# Shaping a nanobody against a bacterial PIN domain

The target is the PIN domain of a bacterial toxin. Its site is mostly helical, with hydrophobic side chains lying alongside asparagines and lysines.

Target sequence: MKYLLDTNICIYFLNQNEKIVNKINKTSAADLAVSIISLAELQFGAFNSQKIKNNSKKITAFQEALEIITLTPAITEKYASIKAELHKTGQPVDDFDLLIGATAIVYDLILVTNNQQHFARMKEVQLENWLE

Starting nanobody: EVQLVESGGGLVQPGGSLRLSCAASGFTVLATTMAWFRQAPGKEREFVAESLPLGGTNYGASVVGRFTMSRDDSKNTVYLQMNSLRAEDTAVYYCAAERGIWGEDDYVYWGQGTLVTVSS

Predicted starting complex, target first:
Amino acid sequence: MKYLLDTNICIYFLNQNEKIVNKINKTSAADLAVSIISLAELQFGAFNSQKIKNNSKKITAFQEALEIITLTPAITEKYASIKAELHKTGQPVDDFDLLIGATAIVYDLILVTNNQQHFARMKEVQLENWLE
Amino acid sequence: EVQLVESGGGLVQPGGSLRLSCAASGFTVLATTMAWFRQAPGKEREFVAESLPLGGTNYGASVVGRFTMSRDDSKNTVYLQMNSLRAEDTAVYYCAAERGIWGEDDYVYWGQGTLVTVSS
Repeated sequence: MKYLLDTNICIYFLNQNEKIVNKINKTSAADLAVSIISLAELQFGAFNSQKIKNNSKKITAFQEALEIITLTPAITEKYASIKAELHKTGQPVDDFDLLIGATAIVYDLILVTNNQQHFARMKEVQLENWLE
Repeated sequence: EVQLVESGGGLVQPGGSLRLSCAASGFTVLATTMAWFRQAPGKEREFVAESLPLGGTNYGASVVGRFTMSRDDSKNTVYLQMNSLRAEDTAVYYCAAERGIWGEDDYVYWGQGTLVTVSS
């Protein structure tokens, strides 16, 4: 595993964004991972859609094709440490973003995101933007 | 422009095999729900197989265990391997593609079809 895809990148892929699809196509599936947090967000999108069964089927296939990284005590500890630090400096970050970033740090993965400002406050996270 | 071009149809004996191809342009197969449908004369269009983004597959009950859908992402092409063919498999076979996620997902893009005839 080398890359952790954030939720928006997964959505760009599933909406056939040319840059994201080309990048994923050139990358081994064994090098791609998705956080359980991002899976929850994708599943919410499917349940909030007009074709719940069809969209859930697509998310299930997506989840079966890629490595899903679940939460562990190491990840929750990293999350809590970073959250406490950001709280002390008045720089809050959304909890889902913190958990995704903590997953990338613990697994030594490059977080692929188009929202680098969301993760820039997490100093340990390595970032790439595949939209350029 | 989105295009789907089927090939590989023809005449084959019962029990034989045939591989259909569908070359896609204007979008990337990897991220797209792709399907095969078939239509025999005087019958309604029948679902045969589908390939979901990143590669999960589903099959119609009449073909499960005999047909295999696959794809080559480097060629942007999907295939239907048809084994143990029977006379009732005679139909025009169509490649189809959906558009996007979260919306109303109907197969929007269709190929011209390729005829498969299973006959002695």

Numbering runs sequentially along each chain, without an antibody scheme. None of these binders has been made or tested, so every structure and outcome is a prediction. Each variant mutates the binder and is compared with the baseline, the best design so far.

## 1. Thr28→Ile and Leu52→Asn

Thr28 in CDR1 rests on the target's Val21, and Leu52 in CDR2 lies against its Lys57, Lys58 and Ala61. Is binding gained or reduced with these mutations?

Result: Predicted binding is greatly reduced, and the variant has no reliable pose. A polar asparagine may replace leucine poorly against alanine and the lysines' carbon stems, but the two effects cannot be separated.

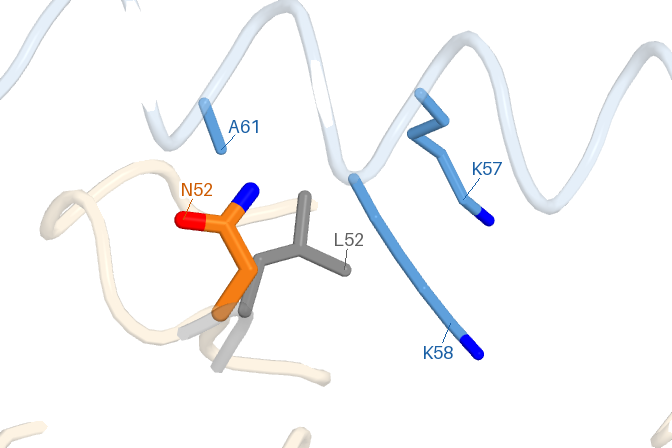
Leu52→Asn, overlaid on the earlier pose near Lys57, Lys58 and Ala61, with the old side chain gray, the new one orange and target residues blue. Here and below, any dashes link polar atoms that lie close in one sampled model; the text goes by what most predictions agree on, which may be fewer bonds.

## 2. Arg99→Val

Arg99 in CDR3 only grazes the target's Gln16. Which direction does affinity move with valine here?

Result: Upward, in the prediction, and this becomes the baseline. Val99 packs against Gln16. The binder's Thr28 and Ala31 gain backbone hydrogen bonds to Gln16, and its Trp102 gains one to target Asn55, although Ala31 stops packing on Gln16 and Val21. A compact side chain probably lets the loops settle better than a long, charged one.

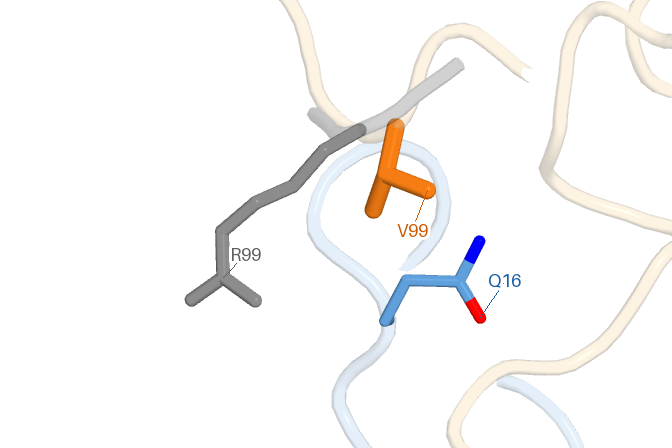
Arg99→Val beside the target's Gln16.

## 3. Pro53→Leu

Pro53 in CDR2 sits against the target's Leu14. How does leucine alter recognition?

Result: Modelled recognition worsens sharply. Leu53 reaches target Lys58, Ala61 and Phe62 as well as Leu14, but CDR3 loses Glu98's salt bridge to Lys58, Val99's packing on Gln16 and Trp102's hydrogen bond to Asn55. The extra bulk may displace that neighbouring loop.

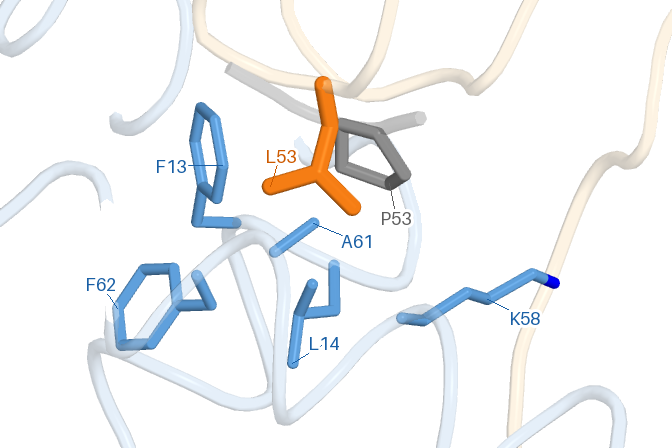
Pro53→Leu among the target's Phe13, Leu14, Lys58, Ala61 and Phe62.

## 4. Thr28→Ser and Glu104→Tyr

Thr28 touches the target's Val21 and makes a backbone hydrogen bond to Gln16, while Glu104 in CDR3 leans on target Gln50. What outcome would you anticipate?

Result: Essentially no predicted change, so the baseline stays. Ser28 keeps the hydrogen bond but, lacking threonine's methyl group, loses Val21. Tyr104 only brushes Gln50, and the binder's Glu98 loses a hydrogen bond to target Asn54. These contacts may be minor, or the mutations may offset each other.

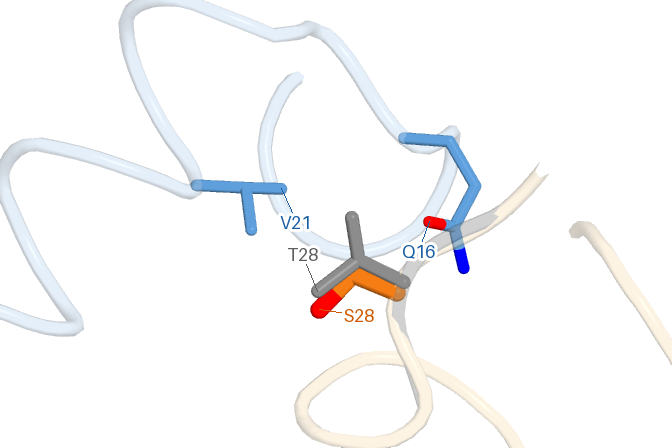
Thr28→Ser near the target's Gln16 and Val21.

## 5. Asn58→Thr

The binder's Asn58, in CDR2, makes only glancing contact with the target's Lys57. Would threonine strengthen binding?

Result: No, binding is predicted to weaken. Thr58 has no consistent contact with the target. Losing so faint a touch does not readily explain the decline.

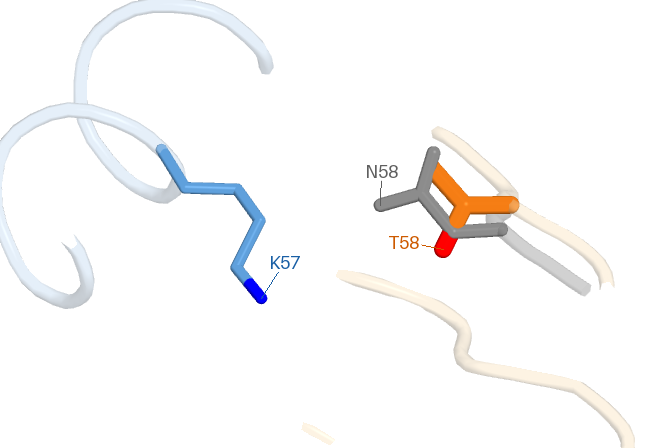
Asn58→Thr near the target's Lys57.

## 6. Gly56→Lys

Gly56 in CDR2 has no regular partner on the target. Is binding gained or reduced with lysine?

Result: Neither; computed binding is about the same, and the mutation is not kept. Lys56 packs against target Glu64 and forms a salt bridge with it. At the interface's edge, that attraction may only repay the cost of shedding water and restraining a flexible side chain.

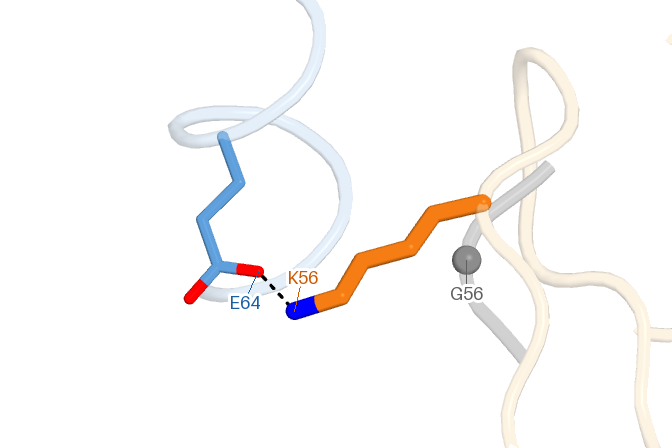
Gly56→Lys beside the target's Glu64.

## 7. Ala31→Met and Gly100→Glu

Ala31 in CDR1 packs against the target's Phe13 and makes a backbone hydrogen bond to Gln16. The backbone of Gly100 in CDR3 bonds to target Lys58. Which way does affinity move?

Result: Steeply downward, as modelled, with no dependable placement on the target. Both mutations put long side chains where tiny ones sit close to the surface, so either could cause crowding.

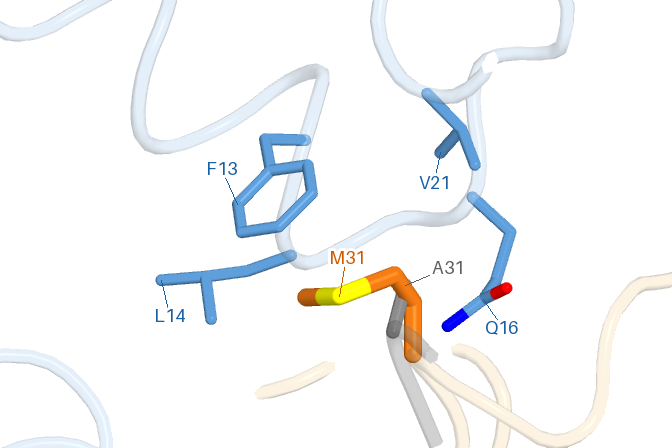
Ala31→Met near the target's Phe13, Leu14, Gln16 and Val21.

## 8. Thr33→Tyr and Asp106→Leu

Thr33 in CDR1 skims the target's Lys58, and Asp106 in CDR3 forms a salt bridge with its Lys51. How do these mutations alter recognition?

Result: Predicted recognition becomes far worse, and the binder's position is uncertain. Leucine cannot pair with lysine's charge, and tyrosine's ring may not fit. Either or both could be responsible.

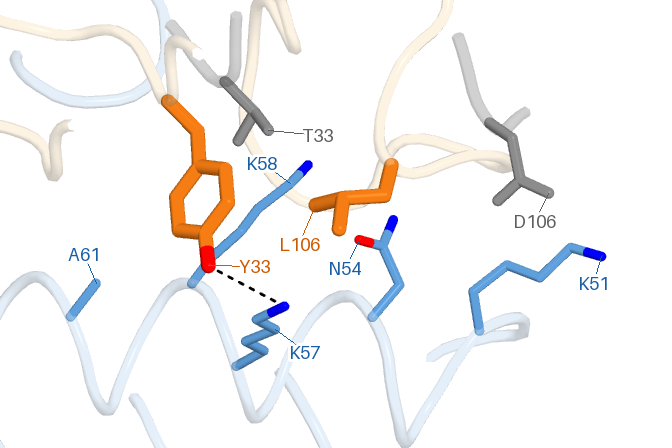
Thr33→Tyr and Asp106→Leu with the target's Lys51, Asn54, Lys57, Lys58 and Ala61.

## 9. Leu54→Val

Leu54 in CDR2 nestles among the target's Phe13, Phe62, Ala65 and Leu66. What would you anticipate from valine?

Result: A large predicted decline, with no convincing complex. Valine is also hydrophobic, but it is shorter and branches next to the backbone, so it probably cannot fill this pocket as leucine does.

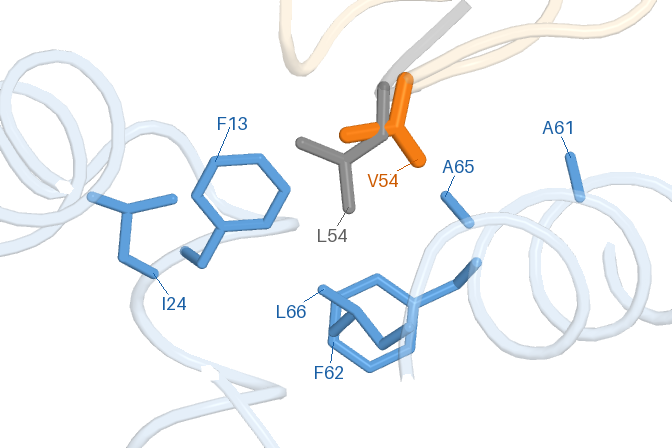
Leu54→Val among the target's Phe13, Ile24, Ala61, Phe62, Ala65 and Leu66.

## 10. Leu30→Asp and Asp106→Asn

Leu30 in CDR1 lies against the target's Phe13 and Asn25, while Asp106 pairs with its Lys51. Would these mutations strengthen binding?

Result: No, binding is expected to weaken greatly, and no clear pose emerges. Asp30 would put a charge against an aromatic ring, while Asn106 gives up the salt bridge. Both variants that replace Asp106 fare badly, but each carries a second mutation, so its role remains unproven.

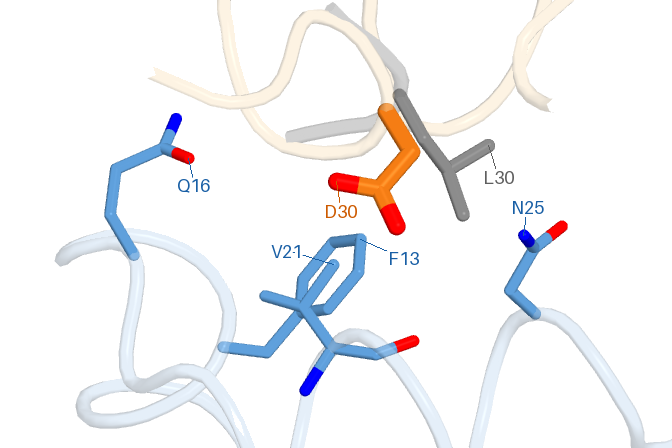
Leu30→Asp, overlaid on the earlier pose near the target's Phe13, Gln16, Val21 and Asn25.

## 11. Ala31→Gly and Ile101→Val

Ala31 contacts the target's Phe13 and Gln16. Ile101 in CDR3 packs against target Leu14, Asn55 and Lys58, with a backbone hydrogen bond to Asn15. Is binding gained or reduced?

Result: It is heavily reduced in the prediction, which cannot place the binder with confidence. Each mutation removes just one carbon, and glycine also loosens the backbone. This suggests a close fit at one or both positions.

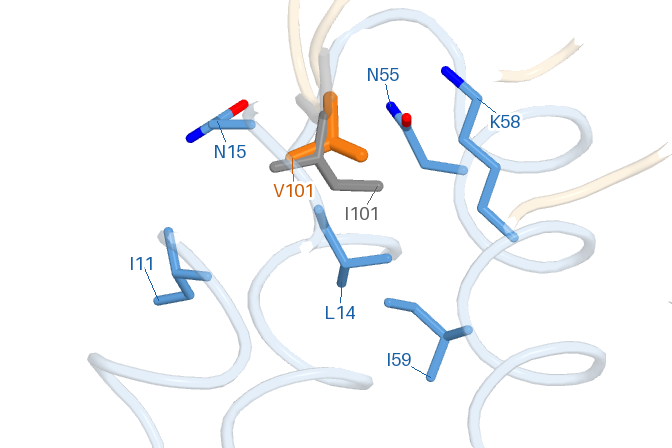
Ile101→Val among the target's Ile11, Leu14, Asn15, Asn55, Lys58 and Ile59.

## 12. Gly100→Leu

Gly100 meets the target through its backbone hydrogen bond to Lys58. Which direction does affinity move with leucine?

Result: Computed affinity falls a long way, and the pose is unresolved. This position may lack room for a side chain, or need a backbone turn that favors glycine. Either explanation also fits variant 7, with glutamate here.

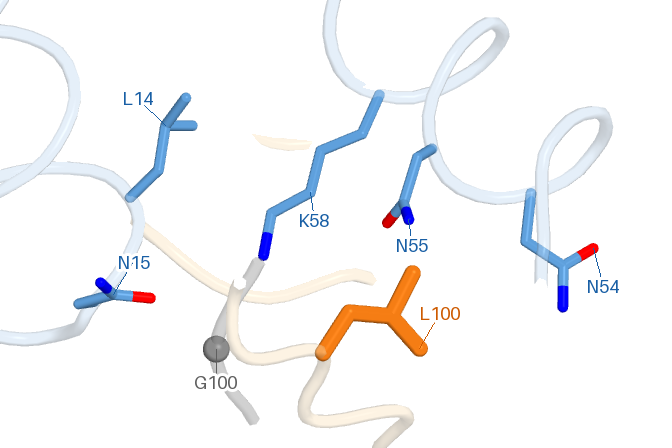
Gly100→Leu near the target's Leu14, Asn15, Asn54, Asn55 and Lys58.

## 13. Leu54→Asn

Leu54 contacts the target's Phe13, Phe62, Ala65 and Leu66. How does the similarly sized asparagine alter recognition?

Result: Recognition is predicted to worsen severely, leaving no trustworthy pose. An amide would find few hydrogen-bond partners among these side chains. Taken with variant 9, this suggests the pocket needs both leucine's shape and its hydrophobicity.

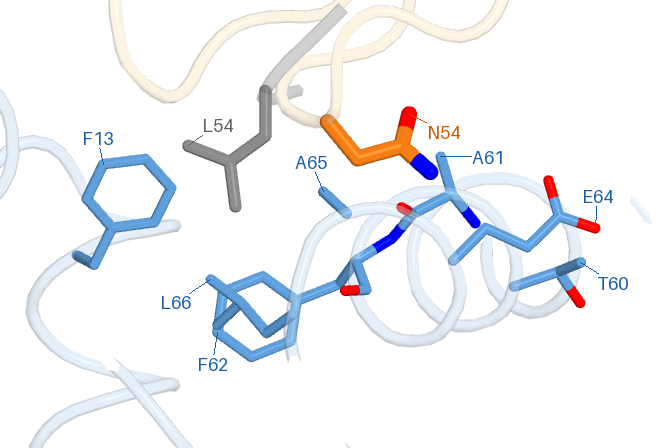
Leu54→Asn, overlaid on the earlier pose near the target's Phe13, Thr60, Ala61, Phe62, Glu64, Ala65 and Leu66.

## 14. Gly103→Asn and Glu104→Tyr

In CDR3, Gly103 lightly touches the target's Lys51 and Asn55, and Glu104 rests on its Gln50. What outcome would you anticipate?

Result: A predicted improvement, and both mutations join the baseline. Tyr104 packs against target Lys51, Asn55 and Lys58 and makes a backbone hydrogen bond to Lys51. The binder's Trp102 now reaches target Ile11, though its Glu98 loses the hydrogen bond to Asn54.

Asn103 has no lasting target contact. Yet the same tyrosine hardly met the target in variant 4, paired with Thr28→Ser, so Asn103 may reshape the loop and bring the ring against the lysine stems. Neither mutation is tried alone.

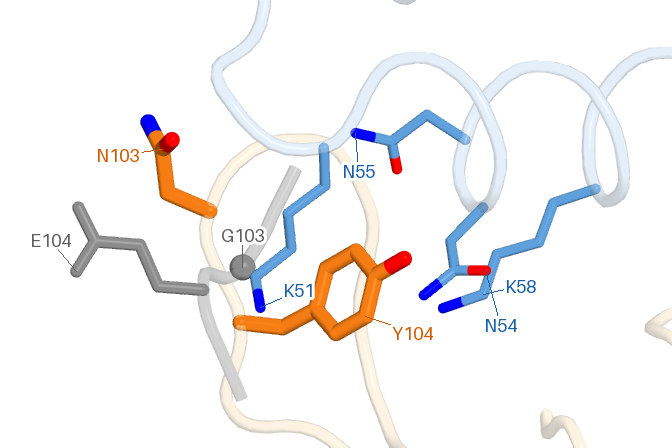
Gly103→Asn and Glu104→Tyr, with the old binder overlaid on the new pose, near the target's Lys51, Asn54, Asn55 and Lys58.

## 15. Gly55→Ser

The binder's Gly55, in CDR2, just reaches the target's Ala61. Would serine strengthen binding?

Result: No, modelled binding is much weaker. Ser55 forms a hydrogen bond to Ala61's backbone, but the binder's Ile101 and Tyr104 both lose their packing on target Asn55. The added side chain may shift the binder enough to unseat CDR3.

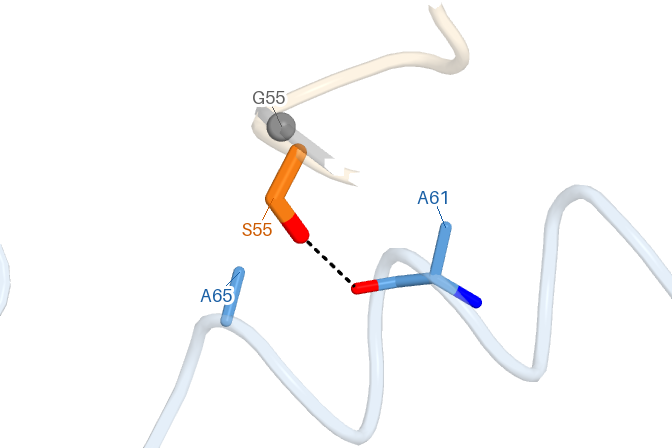
Gly55→Ser near the target's Ala61 and Ala65.

## What this target wants from a binder

The best design is variant 14, carrying Arg99→Val, Gly103→Asn and Glu104→Tyr. It has a confidently modelled interface and is predicted to bind far better than the starting nanobody.

Final sequence: EVQLVESGGGLVQPGGSLRLSCAASGFTVLATTMAWFRQAPGKEREFVAESLPLGGTNYGASVVGRFTMSRDDSKNTVYLQMNSLRAEDTAVYYCAAEVGIWNYDDYVYWGQGTLVTVSS

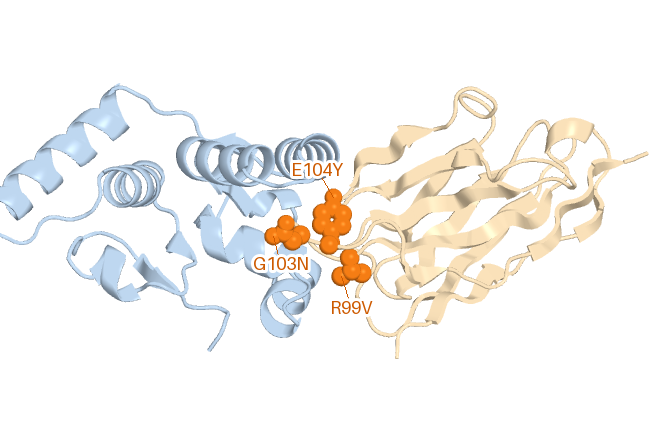
The final complex, with the target pale blue, the binder pale orange and side chains that differ from the start as orange spheres.

The predictions favor closely fitted hydrophobic side chains. The clearest case is the binder's Leu54, among target Phe13, Phe62, Ala65 and Leu66. The binder's Leu30 and Ala31 also cover Phe13, its Pro53 and Ile101 meet Leu14, and its Leu52 lies on Lys57 and Ala61. Its Trp102, never mutated, spans target Ile11, Leu42, Gly45, Ala46, Asn55 and Ile59.

In CDR3, they favor a compact valine at 99 against target Gln16, and tyrosine at 104, accompanied by Asn103, against Lys51, Asn55 and Lys58. The best design also keeps hydrogen bonds from CDR1 to Gln16, and pairs its Glu50, Glu98 and Asp106 with target Lys57, Lys58 and Lys51 respectively, although no variant isolates these salt bridges.

The predictions disfavor enlarging the binder's Pro53, Gly55 or Gly100, making its Leu54 shorter or polar, and replacing its Asn58 with threonine. An extra contact is not enough in itself: a salt bridge to target Glu64 brings no predicted gain, and new CDR2 contacts that come at CDR3's expense accompany large predicted losses.